A tyrosine on a surface loop is the landmark of this site on the target, a Rieske 2Fe-2S domain-containing protein from Acidobacteriota. The binder was a nanobody, numbered here sequentially along its chain. The structures and binding outcomes below are all computer predictions, and none was measured.

Target: MVRVTTLTSLPPGTMIPATIDGKDLVICNDQGTVHAFDGLCPHRNGPLWQGNFVDGRIVCPWHAWEFRCDKGCLDYNSDITLTRYPVVIQGDDVFVDA

Starting nanobody: QVQLQESGGGLVQAGGSLRLSCAASGTTVSSSTMGWYRQAPGKEREFVAAILDDRYIFYADSVKGRFTISRDNAKNTVYLQMNSLKPEDTAVYYCAVKSFDTRLRELYVYWGQGTQVTVSS

Folding the sequences together gives this model.
Amino acid sequence: MVRVTTLTSLPPGTMIPATIDGKDLVICNDQGTVHAFDGLCPHRNGPLWQGNFVDGRIVCPWHAWEFRCDKGCLDYNSDITLTRYPVVIQGDDVFVDA
Amino acid sequence: QVQLQESGGGLVQAGGSLRLSCAASGTTVSSSTMGWYRQAPGKEREFVAAILDDRYIFYADSVKGRFTISRDNAKNTVYLQMNSLKPEDTAVYYCAVKSFDTRLRELYVYWGQGTQVTVSS
Repeated sequence: MVRVTTLTSLPPGTMIPATIDGKDLVICNDQGTVHAFDGLCPHRNGPLWQGNFVDGRIVCPWHAWEFRCDKGCLDYNSDITLTRYPVVIQGDDVFVDA
Repeated sequence: QVQLQESGGGLVQAGGSLRLSCAASGTTVSSSTMGWYRQAPGKEREFVAAILDDRYIFYADSVKGRFTISRDNAKNTVYLQMNSLKPEDTAVYYCAVKSFDTRLRELYVYWGQGTQVTVSS
């Protein structure tokens, strides 16, 4: 488990990048629930951490694919998923196991 | 400037068919994420179908098997073939294209004006 941020620095409706052991991740807060995913878009490995977070959706900057933070899947089709990593919250600290 | 123009809507009997067209300018349909959405009176706009890069095609569960999205790259046009129409399909149908601006890090959605589809029982 690696401390990647604080809840204070990750308010609801936001997304931040993280790097753990050379892996680029995205961490999003959807309505108070924090999720962590691999940062590479499953389409063509676009860098999700360079995109944006809009209405609970992670937007890939290459082809504008949108992934739901809460479900970890493409907005159009739940069969296309992001790799999810476990998240643990202790106090204000956010830990991720990647 | 991106512009989208829908056509092909109208009044049709239940069980009938319509084909909607979305002519695009200021963007290339073969390299864009294009989609169809619909809005019935008093309801939120809902996803119908999308055709993404590399021929990834997706449908809402309510239209699977009845609707087909396609594109004609030479005409820069996206189509929605609607078969076995039901009164529940009555809505204004919108074409949309989504584009990400990497400099501003913003997602833009460009909408057409919409075309009315009315399915009578």

That tyrosine, target Tyr76, was surrounded by the binder's Tyr37, Phe47, Ala50, Leu52, Phe58 and Lys98, with Lys98 also forming a salt bridge to target Glu66. Each step made replacements in the parent, meaning the best design up to then, and was compared with it.

## Step 1: Phe100→Tyr and Arg105→Tyr

In CDR3, Phe100 lay against target Gly51, Asn52, Val59 and Pro61, while Arg105 hydrogen-bonded to the target backbone from Trp49 to Gly51. Replacing both with tyrosine reduced predicted binding. The model could not place the variant reliably, and neither replacement can be blamed individually.

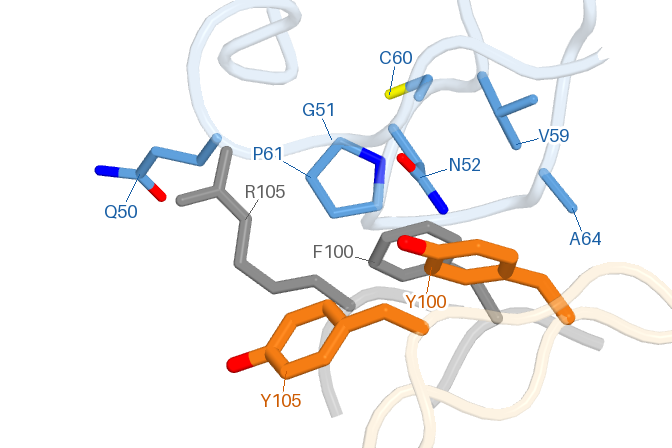
Phe100→Tyr and Arg105→Tyr near target Gln50, Gly51, Asn52, Val59 and Pro61, with old side chains gray, new ones orange and target residues blue. In every panel, a dashed line is a polar contact in that particular model; the text follows the consensus of the predictions, so the two can differ.

## Step 2: Asp53→Tyr

Asp53, in CDR2, rested against target His43. With tyrosine there, the nanobody was less likely to bind, by the model. No dependable pose emerged, so poor accommodation of the bulky ring is only a guess.

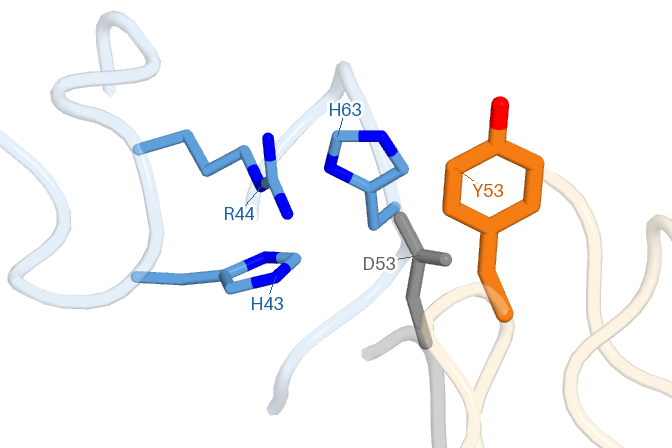
Asp53→Tyr beside target His43, Arg44 and His63.

## Step 3: Thr102→Arg

Thr102, in CDR3, only grazed target Pro61. Arginine was predicted to strengthen binding and was carried forward. It lay along target Pro61 and Trp62 and hydrogen-bonded to their backbone, probably because its long side chain could reach carbonyl oxygens that threonine could not.

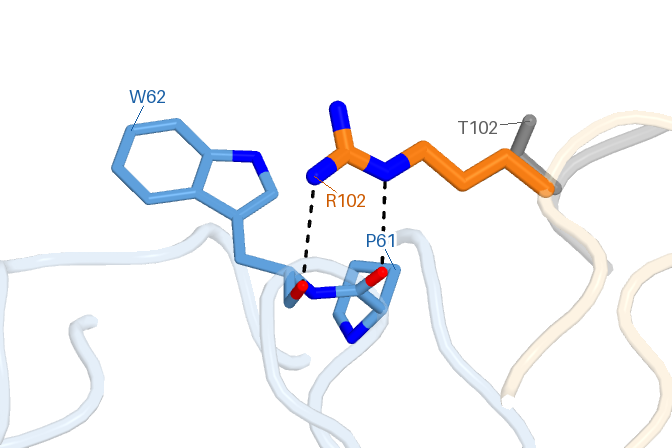
Thr102→Arg with target Pro61 and Trp62.

## Step 4: Phe100→Leu

Here Phe100, which covered target Gly51, Asn52, Val59 and Pro61, was replaced alone. Predicted binding was sharply reduced, and the pose became uncertain. Leucine is also hydrophobic, so the patch may need the breadth of a flat ring.

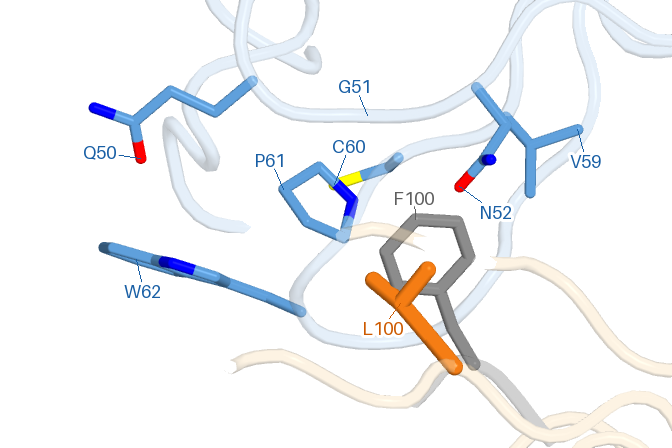
Phe100→Leu among target Gly51, Asn52, Val59 and Pro61.

## Step 5: Leu107→Phe

Leu107, in CDR3, touched target Val59 and Glu66. Phenylalanine improved predicted binding, and this design became the parent. The ring kept both neighbors and added target Val54 and Ala64, apparently covering more of the nonpolar surface on these strands.

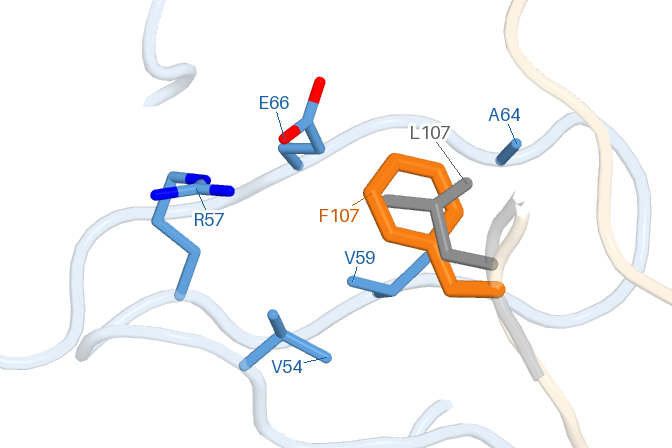
Leu107→Phe with target Val54, Val59, Ala64 and Glu66.

## Step 6: Tyr56→Gln

Tyr56, in CDR2, nestled against target His43, Trp65 and Ile80. Glutamine was predicted to be deleterious. It merely brushed Trp65, and the binder's Asp54 took over Asp53's hydrogen bond to target His43. A flexible amide was probably a poor substitute for a ring among these aromatic and aliphatic neighbors.

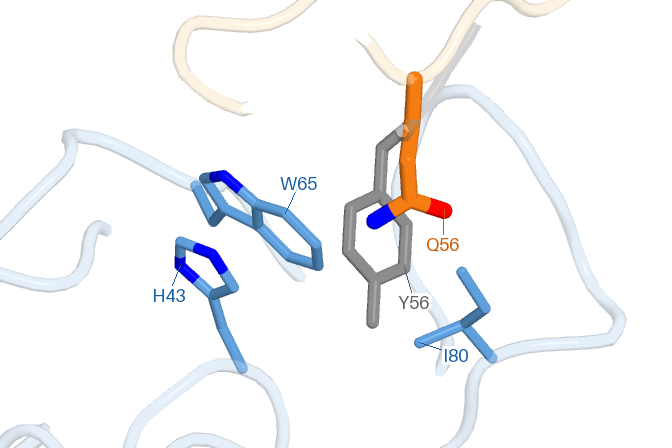
Tyr56→Gln near target His43, Trp65 and Ile80.

## Step 7: Tyr56→Gly

This replacement removed the same side chain from its place by target His43, Trp65 and Ile80. The variant was far less likely to bind, by the model, which found no convincing pose. Glycine leaves nothing to pack with and may also loosen the loop.

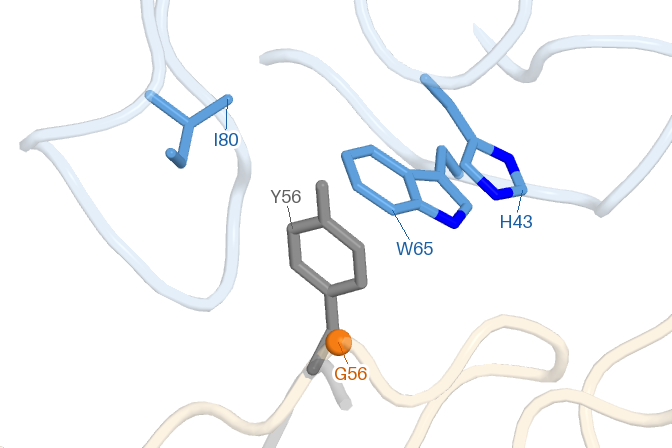
Tyr56→Gly with target His43, Trp65 and Ile80.

## Step 8: Arg105→Leu

Arg105 leaned on target Gln50 and hydrogen-bonded to the backbone of target Trp49, Gln50 and Gly51. Leucine was predicted to weaken binding greatly. Only the bond from its own backbone to target Asn52 survived, and the binder's Phe100 lost target Val59. Exposed carbonyls likely need a side-chain donor, which leucine lacks.

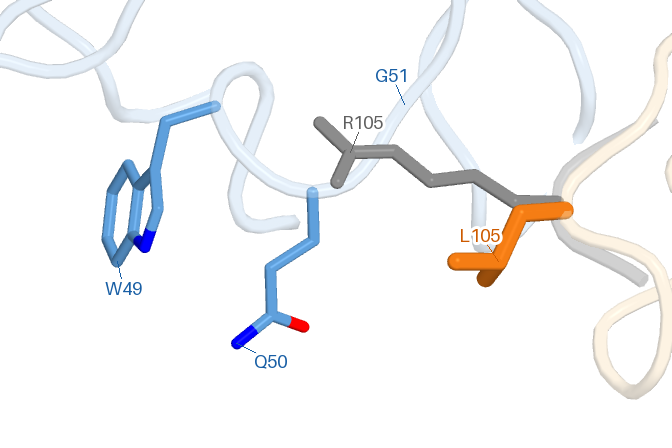
Arg105→Leu beside target Trp49, Gln50 and Gly51.

## Step 9: Ala50→Val and Ser99→Asn

Ala50, in CDR2, sat against target Tyr76, and Ser99, in CDR3, skimmed target Ala64. Together the replacements were predicted to be beneficial, and both were kept. Each new residue had the same partner as before, while the binder's Asp53 gained a hydrogen bond to target Trp65 and its Asp54 a salt bridge to target Arg44. Some contacts were lost, including binder Thr33's bond to the target backbone. Valine may fit more snugly against Tyr76, but the credit cannot be divided.

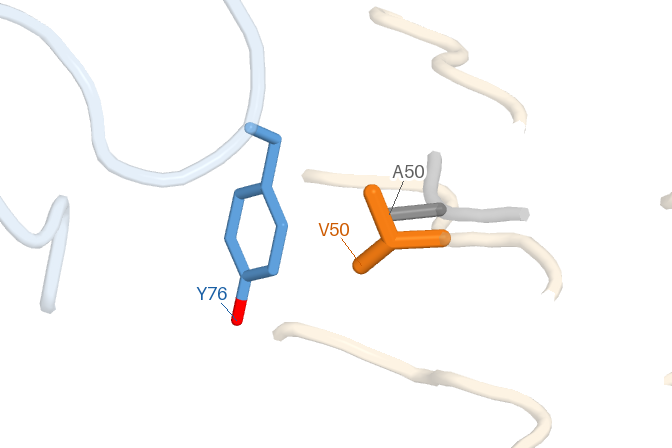
Ala50→Val next to target Tyr76.

## Step 10: Leu52→Ala

Leu52, in CDR2, bridged target Trp65 and Tyr76. With alanine, predicted binding fell steeply. Only Trp65 remained within its reach, and the nearby polar contacts rearranged. A methyl group seems too short to span the two rings.

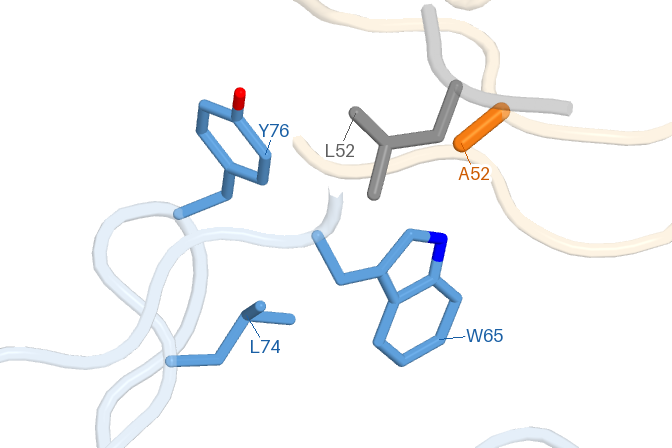
Leu52→Ala with target Trp65, Leu74 and Tyr76.

## Step 11: Ser31→Asp

Ser31, in CDR1, had no stable contact with the target. Aspartate was predicted to be about neutral and was not kept. It found no steady partner either, which probably explains why the added charge mattered little.

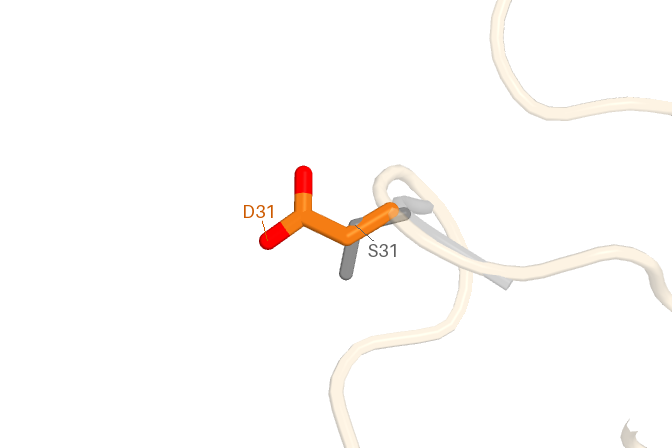
Ser31→Asp, with no target residue close enough to be drawn.

## Step 12: Leu52→Gly

Glycine removed the leucine side chain between target Trp65 and Tyr76 altogether. The design was much less likely to bind, by the model, and could not be positioned with confidence. As with alanine, a gap between the rings is a plausible cause.

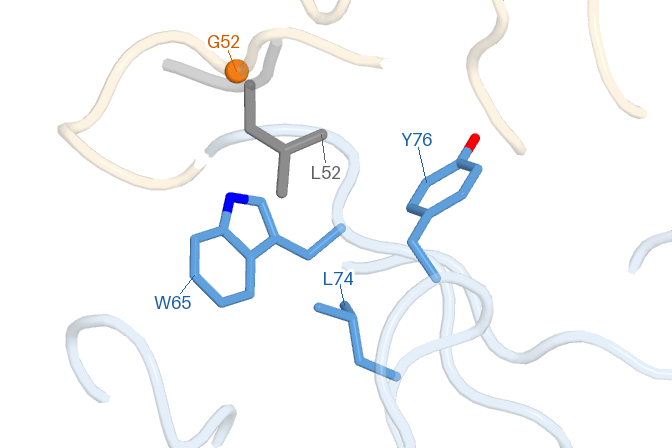
Leu52→Gly, laid onto the parent's pose, with target Trp65, Leu74 and Tyr76.

## Step 13: Thr33→Val

In this parent, CDR1's Thr33 made only glancing contact with target His63, Ala64 and Tyr76. Valine improved predicted binding and was carried forward. It settled against Ala64, and the binder's Leu52 reached target Leu74, although the polar contacts that Asp53 and Asp54 gained in step 9 disappeared. With threonine's hydrogen bond already gone, a methyl in place of its hydroxyl probably suited this spot better.

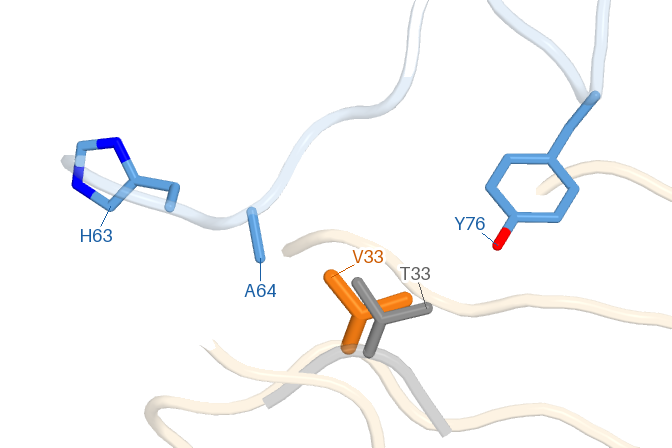
Thr33→Val near target His63, Ala64 and Tyr76.

## Step 14: Leu52→Val

Leu52 now touched target Trp65, Leu74 and Tyr76. Valine was predicted to weaken binding. It held only Trp65, and the binder's Val33 and Tyr56 lost target Ala64 and Ile80, respectively. Even a branched hydrophobic residue apparently needed leucine's length here.

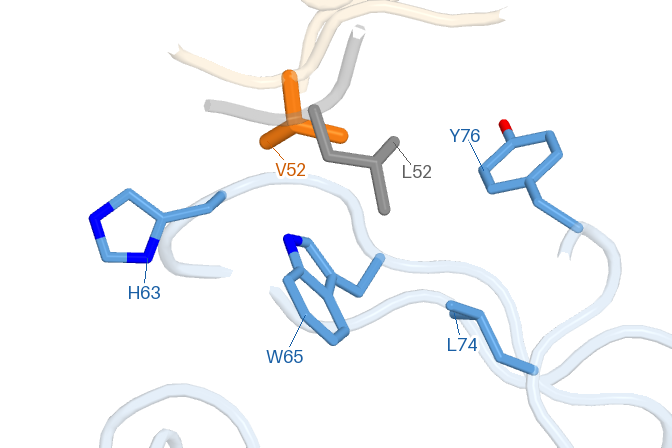
Leu52→Val with target His63, Trp65, Leu74 and Tyr76.

## Step 15: Leu52→Ala

Alanine was tried again, in a parent whose Leu52 contacted target Leu74 as well as Trp65 and Tyr76. Predicted binding was reduced, though less severely than in step 10. Ala52 touched Trp65 and bonded to it through its own backbone, which evidently did not make up for losing the other neighbors.

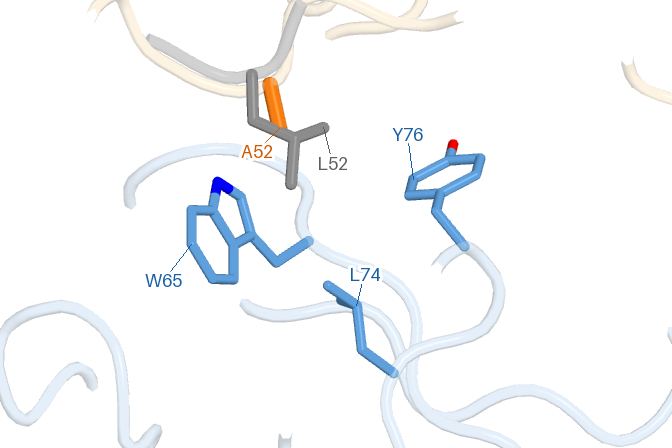
Leu52→Ala beside target Trp65, Leu74 and Tyr76.

## Step 16: Leu52→Glu and Asp53→Val

Leu52 sat among target Trp65, Leu74 and Tyr76, while Asp53 hydrogen-bonded to target His43. The pair of replacements was predicted to be deleterious. Glu52 hydrogen-bonded to Trp65 but missed Leu74 and Tyr76, and Val53 touched target His63 in place of His43. A charge in a hydrophobic cluster could be costly, but the two effects were not separated.

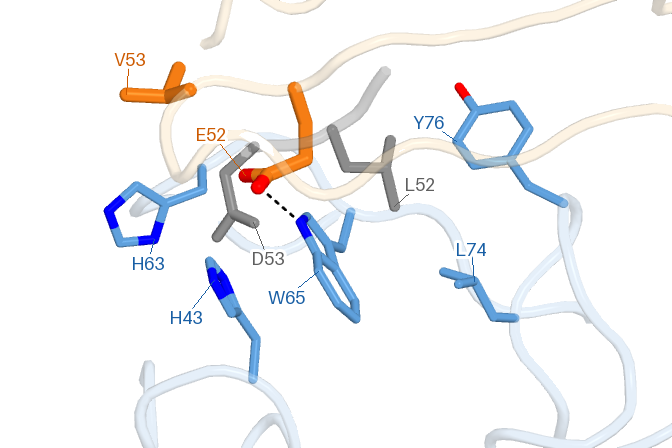
Leu52→Glu and Asp53→Val with target His43, His63, Trp65, Leu74 and Tyr76.

## Step 17: Phe58→Leu

Phe58, in CDR2, spread across target Leu74, Tyr76, Asn77 and Ile80. The leucine variant was less likely to bind, by the model. It retained only Tyr76, suggesting that this stretch needed the wider aromatic ring.

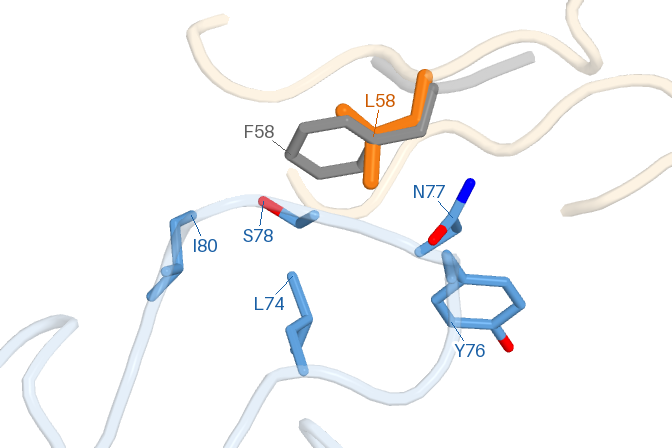
Phe58→Leu near target Leu74, Tyr76, Asn77 and Ile80.

## Step 18: Val33→Leu

Val33 rested on target Ala64. Enlarging it to leucine reduced predicted binding. Leu33 still touched Ala64, while the binder's Tyr56 traded target Ile80 for His43. The contacts give no clear explanation, though the space may best fit a compact side chain.

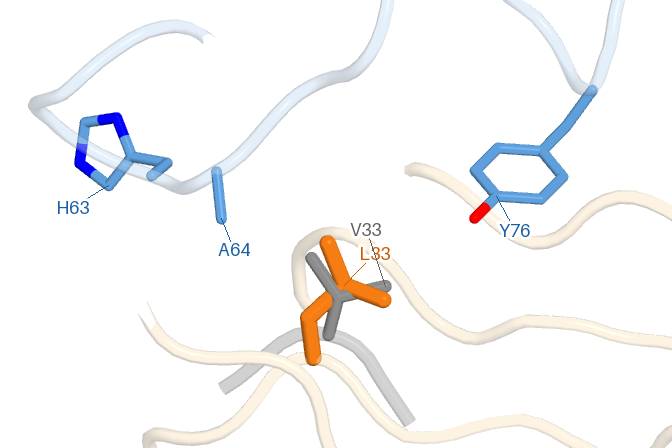
Val33→Leu with target His63, Ala64 and Tyr76.

## Step 19: Phe100→Pro

Phe100 lay over target Gly51, Asn52 and Pro61 in this parent. Proline was predicted to be strongly deleterious. It touched target Pro61 and Ala64 but left Gly51 and Asn52, and the binder's Phe107 lost its backbone bond to target Asn52. Losing the aromatic ring probably hurt, as with leucine, and proline may also have distorted CDR3.

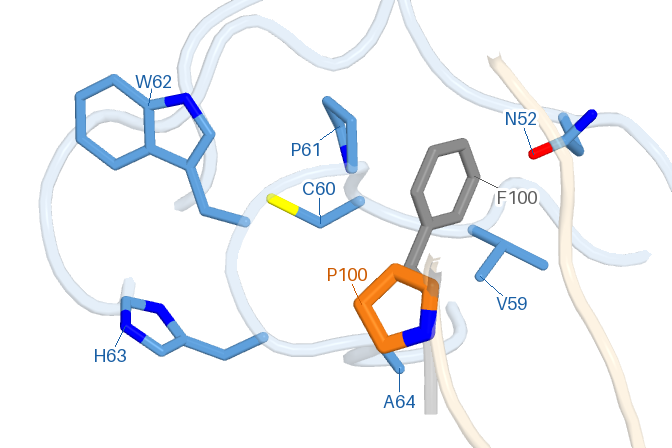
Phe100→Pro among target Asn52, Val59, Pro61 and Ala64.

## The resulting design

The best design came from step 13 and carried Thr33→Val, Ala50→Val, Ser99→Asn, Thr102→Arg and Leu107→Phe. Its modelled interface was confident, and it was predicted to bind far better than the starting nanobody.

Final nanobody: QVQLQESGGGLVQAGGSLRLSCAASGTTVSSSVMGWYRQAPGKEREFVAVILDDRYIFYADSVKGRFTISRDNAKNTVYLQMNSLKPEDTAVYYCAVKNFDRRLREFYVYWGQGTQVTVSS

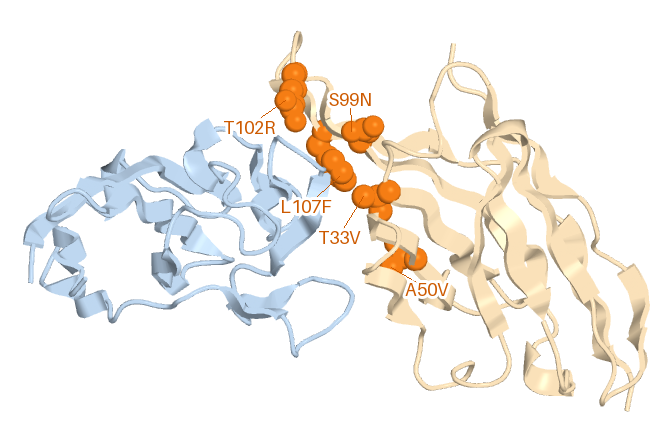
The whole final complex, with the target pale blue, the binder pale orange and side chains that differ from the start as orange spheres.

## What this target wants

The predictions favor close hydrophobic packing around target Trp65, Leu74, Tyr76 and Ile80. On the binder, that means leucine at 52, aromatic rings at 56 and 58, and a compact valine at 33 against target Ala64. Val50 was favored only in combination with Asn99. Phe47 and Lys98 also held target Tyr76 in the final model, but neither was varied.

In CDR3, the predictions favor phenylalanine at 100 and 107, covering the target surface around Asn52, Val59 and Pro61. They also favor arginine at 102 and 105, where it can donate hydrogen bonds to the target backbone, although the final model showed only a bond from Arg105's own backbone. Aspartate remained the preferred residue at binder position 53, beside target His43.

By the model, the things to avoid are shortening Leu52, giving up the rings at 56, 58 or 100, putting leucine at 33 or 105, and putting tyrosine at 53.